Designing a Nanobody Against RelE

The surface this binder covers consists of two helices and a neighbouring strand on the addiction module toxin RelE from Bacillota. The binder is a 117-residue nanobody, and numbering runs sequentially along each chain, without an antibody scheme.

Target: MNKITFESYKRKNGHDEFIEWIQKLPKKDSAKLLRIIKETEVNGMLVAQRLKWVKKIDTNLYELRSKVGSNIQRAIYFHVVNGRYVITHGFTKKNAKTPLHEIEHAKEIRKEWYNHEN

Starting binder: QVQLQESGGGLVQPGGSLRLSCAASGSILILYDVGWYRQAPGKQREPVAISENDGTTRYAEPVKGRFTISRDNAQNKVYLQMNSLKPEDTAVYYCWLKAILGGRESWGQGTQVTVSS

Computed backbone of the complex, before any changes:
């Protein structure tokens, strides 16, 4: 089995949207989401899917999911190659559905990532 | 890139106390599990105390009740309070960080702790 690793998208100038966002969350919320990421890396995607830590939201777009009380956090990611996954950004969920603009934003980041790698 | 610098080691009599400090420049500590390892002469490096990013702490059995790990996420510092020190605690103590994203480990250069009469 390939080892699973998450990384967050970092622009060439060092700007990392996910890291900046996670730093602004309440401490319990950020700790929980980071723990879910760590546990997903350790346990693999099948376990993560079964435990509802992750969910597919579009073609090669997925959502890491965490909750602390009524606070709901999401991080969108995509698969690159082998066990390598890239987190585009995170957001606090305020509606029943993932907002379309978050999906579109993730697609733009994914496109940027592929352009850098090409 | 995280750079780790330990301080606070030294020579102390049995029963004494020391407080180790680790400055973790270039880091955002909530993104890491942090801890202390030690290596005595002729032995393998072993874990001493670990503070996970969620505040959970774990200790090696020989140090439980005597050592306390703490972290200051705002100042990017990790501490090890060592009480009731014994000669068998003599070792080089290393600060350790493990990134939550990807699991990359970072190590300090180590600080010597010597417990002798």
């Amino acid at each position: 089995m390939n080892k699973i690793t998450f990384e967050s998208y970092k622009r060439k100038n060092g700007h990392d949207e996910f890291i900046e966002w996670i730093q602004k969350l309440p401490k319990k919320d950020s700790a929980k989401l980071l723990r879910i990421i760590k546990e997903t890396e350790v346990n693999g995607m099948l376990v993560a899917q079964r435990l509802k830590w992750v969910k597919k939201i579009d073609t090669n777009l997925y959502e890491l999911r965490s909750k602390v009380g009524s606070n709901i956090q999401r991080a969108i990611y995509f698969h690159v190659v082998n066990g390598r996954y890239v987190i585009t950004h995170g957001f606090t969920k305020k509606n029943a559905k993932t907002p379309l603009h978050e999906i579109e934003h993730a697609k733009e980041i994914r496109k940027e990532w592929y352009n850098h790698e090409n | 890139q995280v750079q780790l610098q330990e301080s606070g080691g030294g020579l102390v009599q049995p029963g004494g106390s020391l407080r180790l400090s680790c400055a973790a420049s270039g880091s955002i500590l909530i993104l890491y599990d942090v801890g202390w390892y030690r290596q005595a002469p002729g032995k393998q490096r072993e874990p001493v105390a670990i503070s996970e990013n969620d505040g959970t702490t774990r200790y090696a059995e020989p140090v439980k009740g005597r050592f306390t790990i703490s972290r200051d996420n705002a100042q990017n510092k990790v501490y090890l309070q060592m009480n009731s020190l014994k000669p068998e605690d003599t070792a080089v103590y290393y600060c350790w960080l493990k990134a939550i994203l990807g699991g990359r480990e970072s190590w300090g250069q180590g600080t010597q702790v010597t417990v002798s009469s």

At the start, the binder's CDR1 and CDR3 loops lay hydrophobic side chains across the helices, binder D33 and E52 form salt bridges with target K38, and the CDR3 backbone bonds to the strand at target F6. All structures and outcomes here are computed, with no experiment to confirm them. Each trial mutates the best design so far, called the parent.

Q: Binder L101 in CDR3 rests against target F6, F18 and I37. Is the L101->K variant predicted to bind more strongly or more weakly than the parent?

A: More weakly. The pose shifts and the lysine finds no lasting contact, probably because a charge suits this hydrophobic patch poorly.

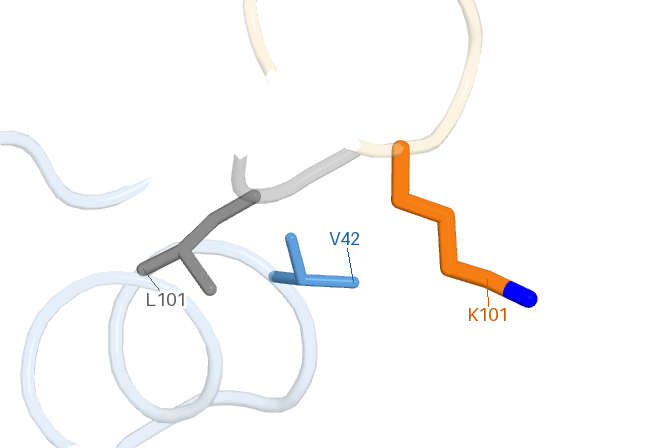
L101->K near target V42, with the old binder laid onto the new pose, the old side chain gray, the new one orange and target residues blue. These views use one predicted model apiece and draw its polar contacts as dashes; the discussion ignores those that don't recur across predictions.

Q: In CDR1, I28 lies against target Q23, I30 grazes target Q23, S30 and L34, and V34 has no stable contact. Is my colleague right to expect poorer binding from I28->N + I30->F + V34->A + L101->V?

A: No, predicted binding is stronger, and this becomes the parent. N28 hydrogen-bonds to target Q23, F30 covers target Q23 and L34, and V101 meets target E7, S8 and I19. Binder L31 trades target I19 for Q23, and binder G102 loses a hydrogen bond to target E41. The loops may fit better, but no single mutation can take the credit.

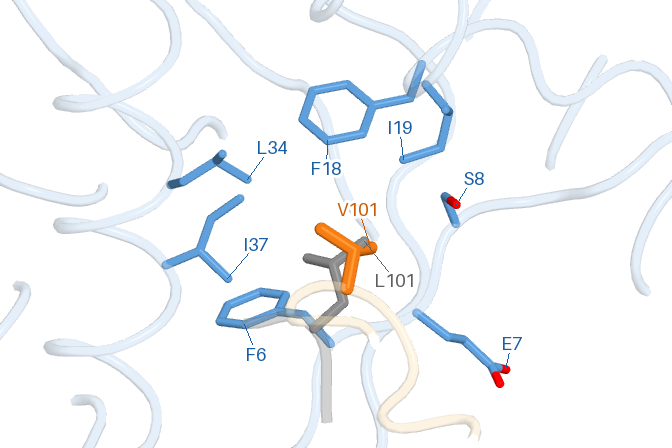
L101->V among target F6, E7, S8, F18, I19 and I37.

Q: Binder S27 has no regular partner, L31 touches target Q23, G102 bonds to the backbone of target F6, and R104 sits near the like charge of target K10. True or false: S27->P + L31->I + G102->D + R104->N would boost predicted affinity.

A: False; it falls sharply, and the binder cannot be placed reliably. Altered loop shapes may outweigh any relief of charge repulsion.

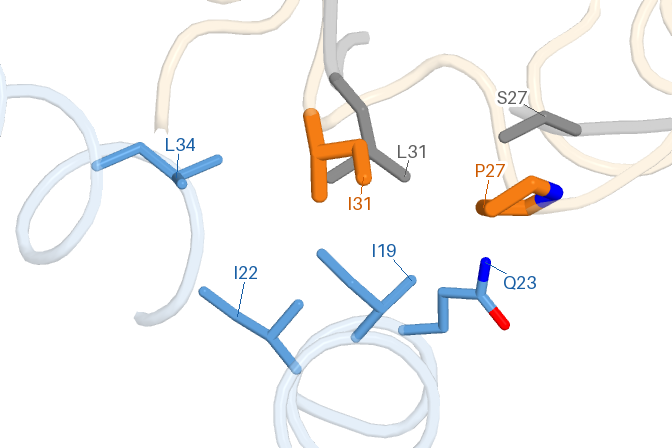
L31->I and S27->P with target I19, I22, Q23 and L34.

Q: Binder I100 in CDR3 leans on target L34 and K38. Does I100->M favour or disfavour modelled binding?

A: It disfavours it. Methionine touches the same residues, so the contacts do not explain the loss, though its flexible chain may cost more to hold still.

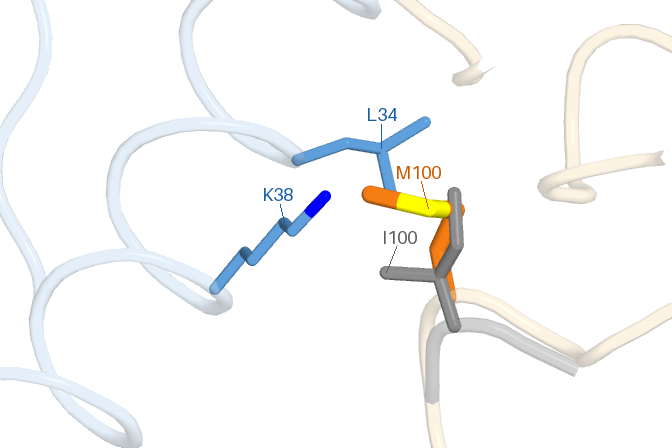
I100->M beside target L34 and K38.

Q: In CDR2, E52 pairs with target K38 and N53 brushes target L34 and K38. Binder F30 covers target Q23 and L34, and binder G102 holds the strand. What does F30->Y + E52->D + N53->L + G102->V do?

A: It greatly impairs predicted binding, leaving no trustworthy pose. A shorter acid or a distorted CDR3 could be responsible, but the effects cannot be separated here.

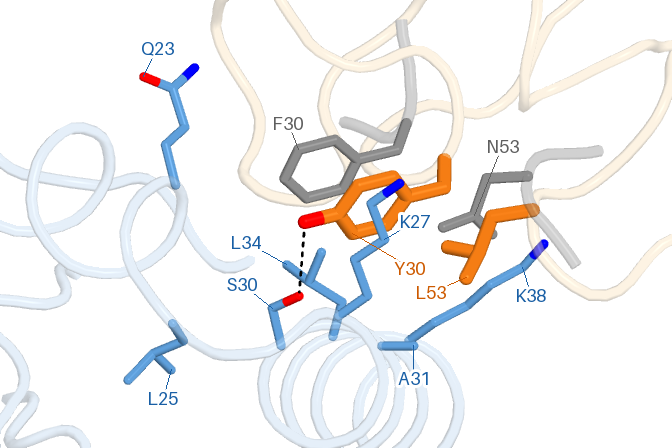
F30->Y and N53->L with target Q23, A31, L34 and K38.

Q: Consider L31->P, which replaces a CDR1 leucine resting on target Q23. Does it raise, lower or preserve predicted binding?

A: It lowers it steeply, and the binder's position becomes uncertain. Proline restricts the backbone and may bend CDR1 out of shape.

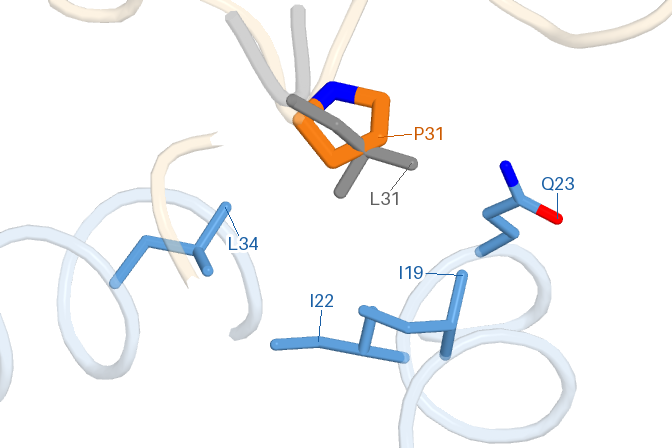
L31->P with target I19, I22, Q23 and L34.

Q: Binder G102 in CDR3 makes a backbone-to-backbone hydrogen bond with target F6. Should we expect G102->T to be a stronger or weaker binder?

A: Far weaker in the prediction, with no settled pose. Glycine may allow a backbone shape or a close approach that threonine cannot.

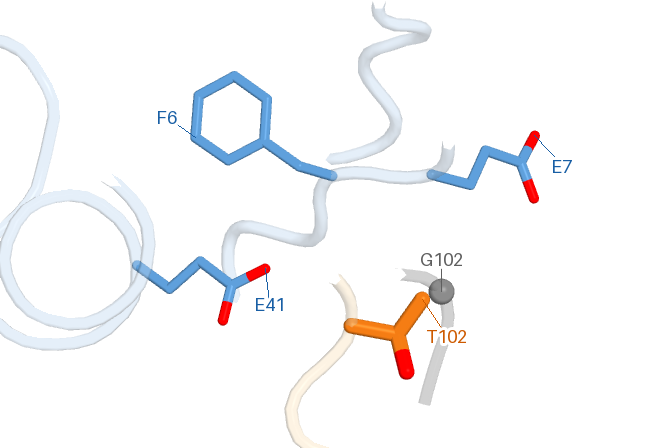
G102->T with target F6, E7 and E41.

Q: My colleague thinks I100->Y, at the binder's contact with target L34 and K38, will bind more poorly. Is that so?

A: No, predicted binding is comparable, and the parent stays. Tyrosine keeps the same partners, while binder V101 gains target F18. There seems to be room for a ring, but no clear reward.

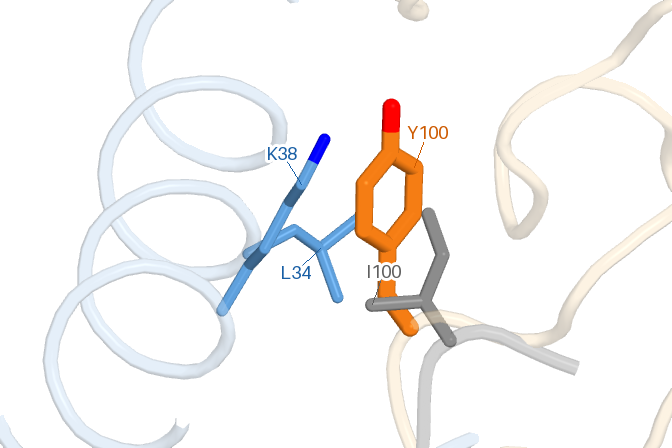
I100->Y beside target L34 and K38.

Q: True or false: G102->V, on its own, at the backbone link to target F6, would boost computed affinity.

A: False; it drops a long way, and no dependable complex emerges. Valine branches like threonine and may strain the loop similarly. This mutation alone could account for the loss in the earlier combination containing it.

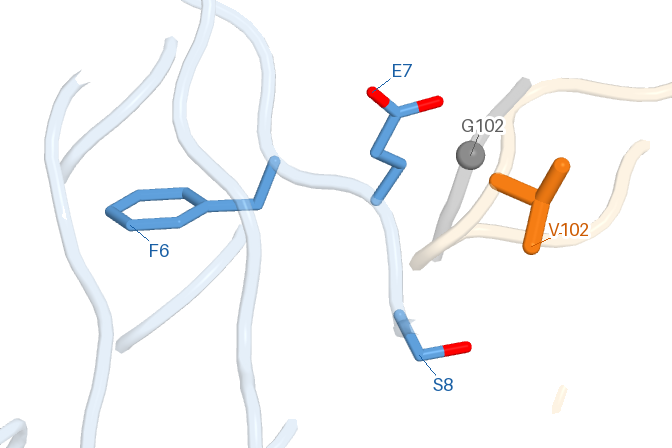
G102->V with target F6, E7 and S8.

Q: Does I100->P, replacing the isoleucine against target L34 and K38, favour or disfavour predicted binding?

A: It strongly disfavours it. Proline touches target I19 and L34 but leaves K38. Binder F30 loses target Q23 and L34, and binder N28 rearranges its hold on Q23, suggesting that a constraint in CDR3 disturbs CDR1 too.

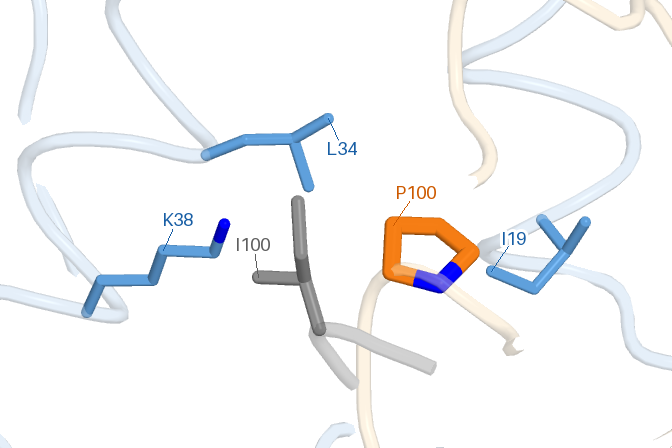
I100->P with target I19, L34 and K38.

Q: Binder N28 hydrogen-bonds to target Q23. What does N28->V do to modelled binding?

A: It leaves it about unchanged, so N28 is kept. Valine nestles against Q23, and that packing apparently makes up for the hydrogen bond.

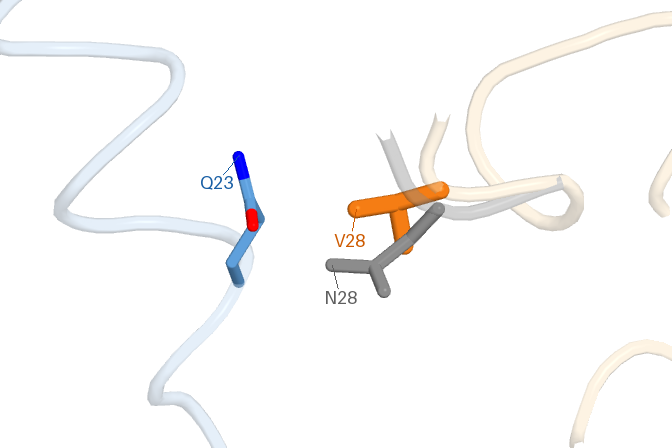
N28->V beside target Q23.

Q: Consider G102->F, where the binder's backbone bonds to target F6. Does it raise, lower or preserve predicted binding?

A: It lowers it greatly, and the binder has no clear placement. An aromatic neighbour on the target seems no compensation for losing glycine's small size and freedom.

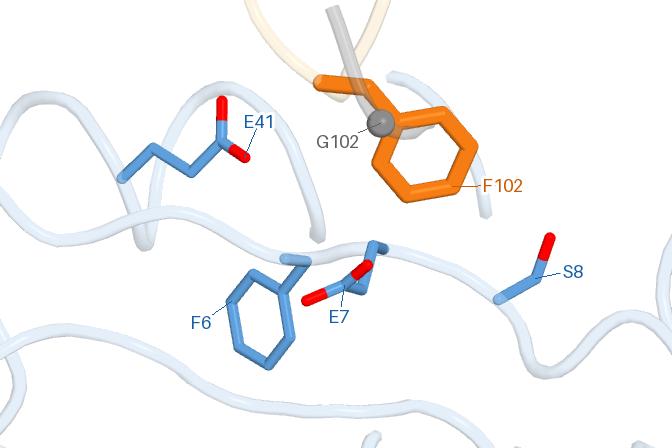
G102->F with target F6, E7, S8 and E41.

Q: Binder F30 and L31 share target Q23, F30 also meets target L34, and binder D33 and E52 pair with target K38. Is F30->W + L31->I + D33->G + E52->Y predicted to be stronger or weaker?

A: Much weaker, with the pose unresolved. Removing both acidic partners of K38 is a plausible cause, though the other mutations may contribute.

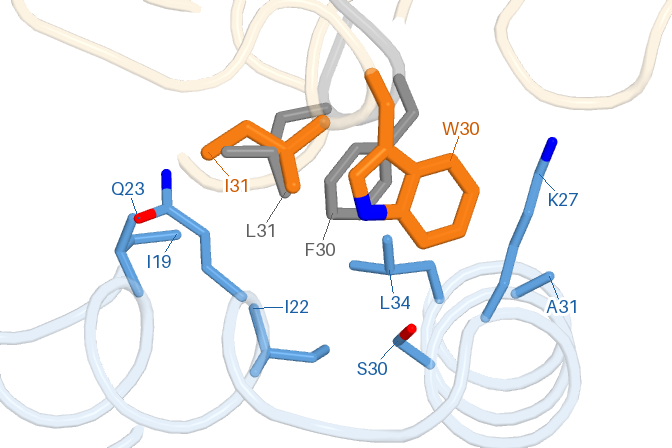
F30->W and L31->I with target I19, Q23, S30 and L34.

Q: My colleague expects G102->R, at the backbone bond to target F6, to bind more poorly. Does the prediction agree?

A: Yes, by a wide margin. Yet the bond survives, and arginine lies along target E7 and K10 and hydrogen-bonds to the backbone of target S8. These contacts do not explain the loss; loop strain might.

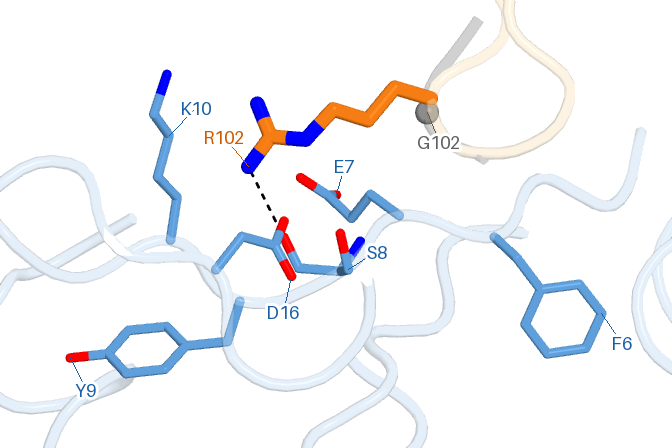
G102->R with target F6, E7, S8 and K10.

Q: True or false: G102->M, replacing the same glycine opposite target F6, would boost predicted affinity.

A: False; it falls heavily. Methionine keeps the backbone bond and touches target E7, but binder V101 loses target I19. With such varied replacements all costly, glycine itself is probably what the loop needs.

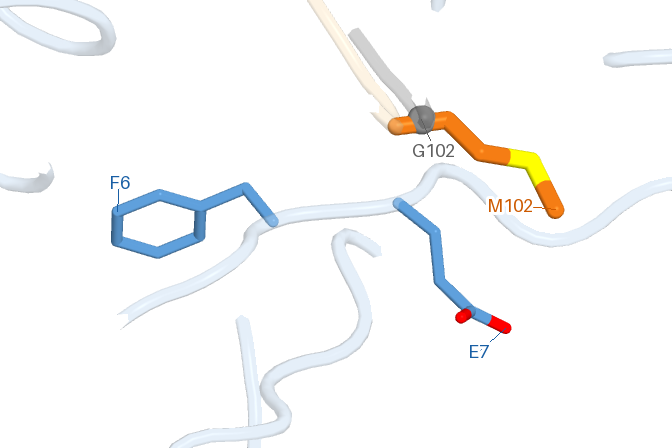
G102->M with target F6 and E7.

Q: Binder L31 sits against target Q23. Does L31->I alone favour or disfavour computed binding?

A: It disfavours it, although isoleucine reaches both Q23 and target L34. The contacts offer no explanation; perhaps branching next to the backbone suits CDR1 less well.

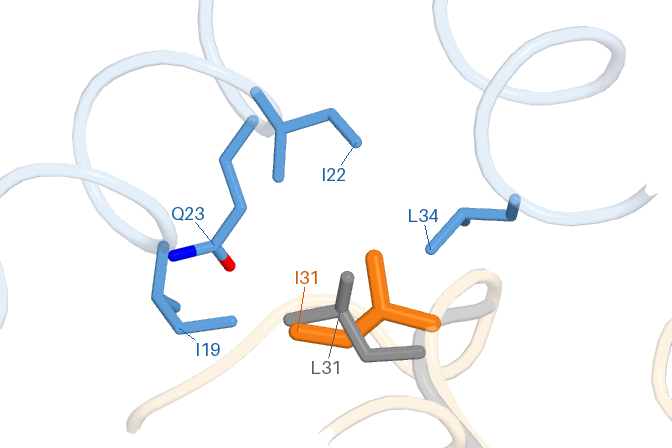
L31->I with target I19, I22, Q23 and L34.

Q: Binder D33 in CDR1 forms a salt bridge with target K38. What does D33->S do?

A: It impairs predicted binding. Serine only skims K38, and binder F30 leaves target Q23 for S30 and A31. The lost charge pair is the likely cause.

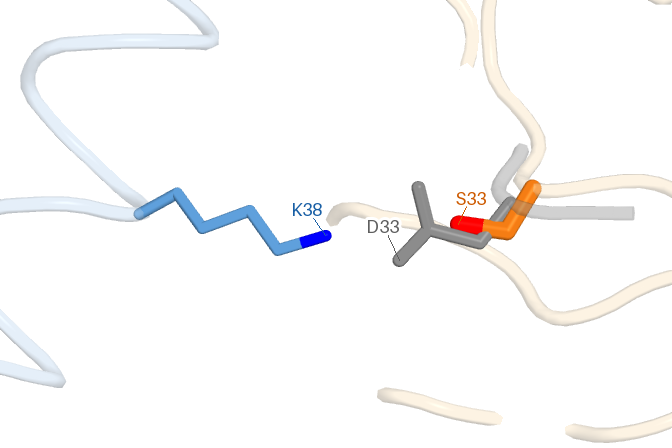
D33->S beside target K38.

Q: Consider T56->I, at a CDR2 position with no consistent target contact. Does it raise, lower or preserve predicted binding?

A: It raises it, and this becomes the parent. Isoleucine merely grazes target R35, but binder E52 and D54 now both form salt bridges with that arginine. The benefit seems indirect, perhaps from settling R35 beside the acids.

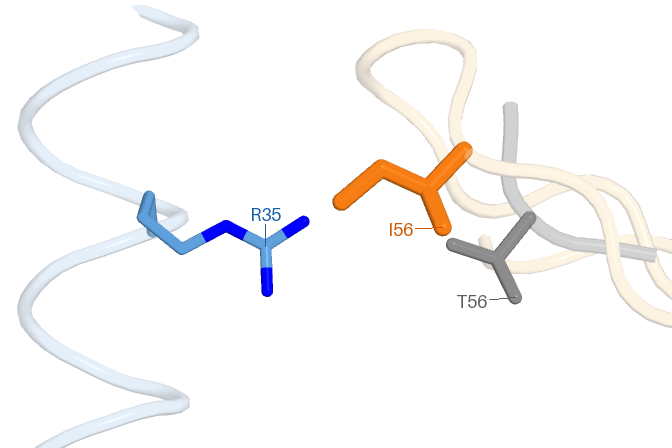
T56->I near target R35.

Q: Binder N53 in CDR2 lightly touches target L34 and K38. Is N53->H predicted to be stronger or weaker than the parent?

A: Stronger, and it is kept. Histidine fits against target A31, L34, R35 and K38, hydrogen-bonding to K38 and to the backbone of A31. Its polar ring probably fills space along the helix that asparagine leaves open.

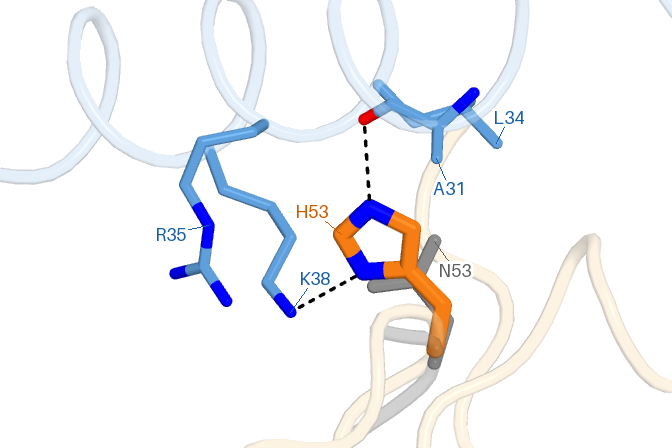
N53->H with target A31, L34, R35 and K38.

The best design carries I28->N + I30->F + V34->A + N53->H + T56->I + L101->V. It is predicted to bind far better than the starting binder, with a confidently modelled interface.

Final binder: QVQLQESGGGLVQPGGSLRLSCAASGSNLFLYDAGWYRQAPGKQREPVAISEHDGITRYAEPVKGRFTISRDNAQNKVYLQMNSLKPEDTAVYYCWLKAIVGGRESWGQGTQVTVSS

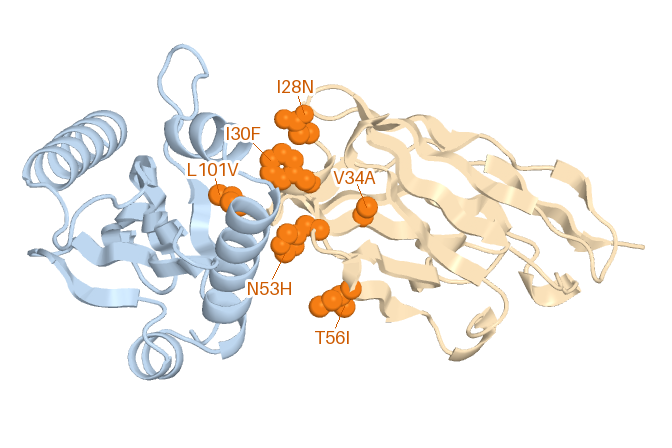
The final complex, with the target pale blue, the binder pale orange and side chains that differ from the start as orange spheres.

So what does this target want? At its basic helix, the predictions favour acids: binder D33 and E52 for target K38, and binder E52 and D54 for target R35. They also favour histidine at binder position 53, which both packs and hydrogen-bonds, and isoleucine at 56 on the fringe.

Across target I19, Q23 and L34, they favour hydrophobic side chains, supplied by binder F30, L31, I100 and V101, although F30 and V101 are only assessed as part of a group. Shape matters: leucine outdoes isoleucine at 31, and isoleucine or tyrosine outdoes methionine at 100. Position 28 accepts asparagine or valine.

At the strand, they favour glycine at binder position 102, bonded backbone to backbone with target F6. The changes to avoid, on these predictions, are replacing that glycine, putting proline at 31 or 100, putting lysine at 101, and removing the acid at 33.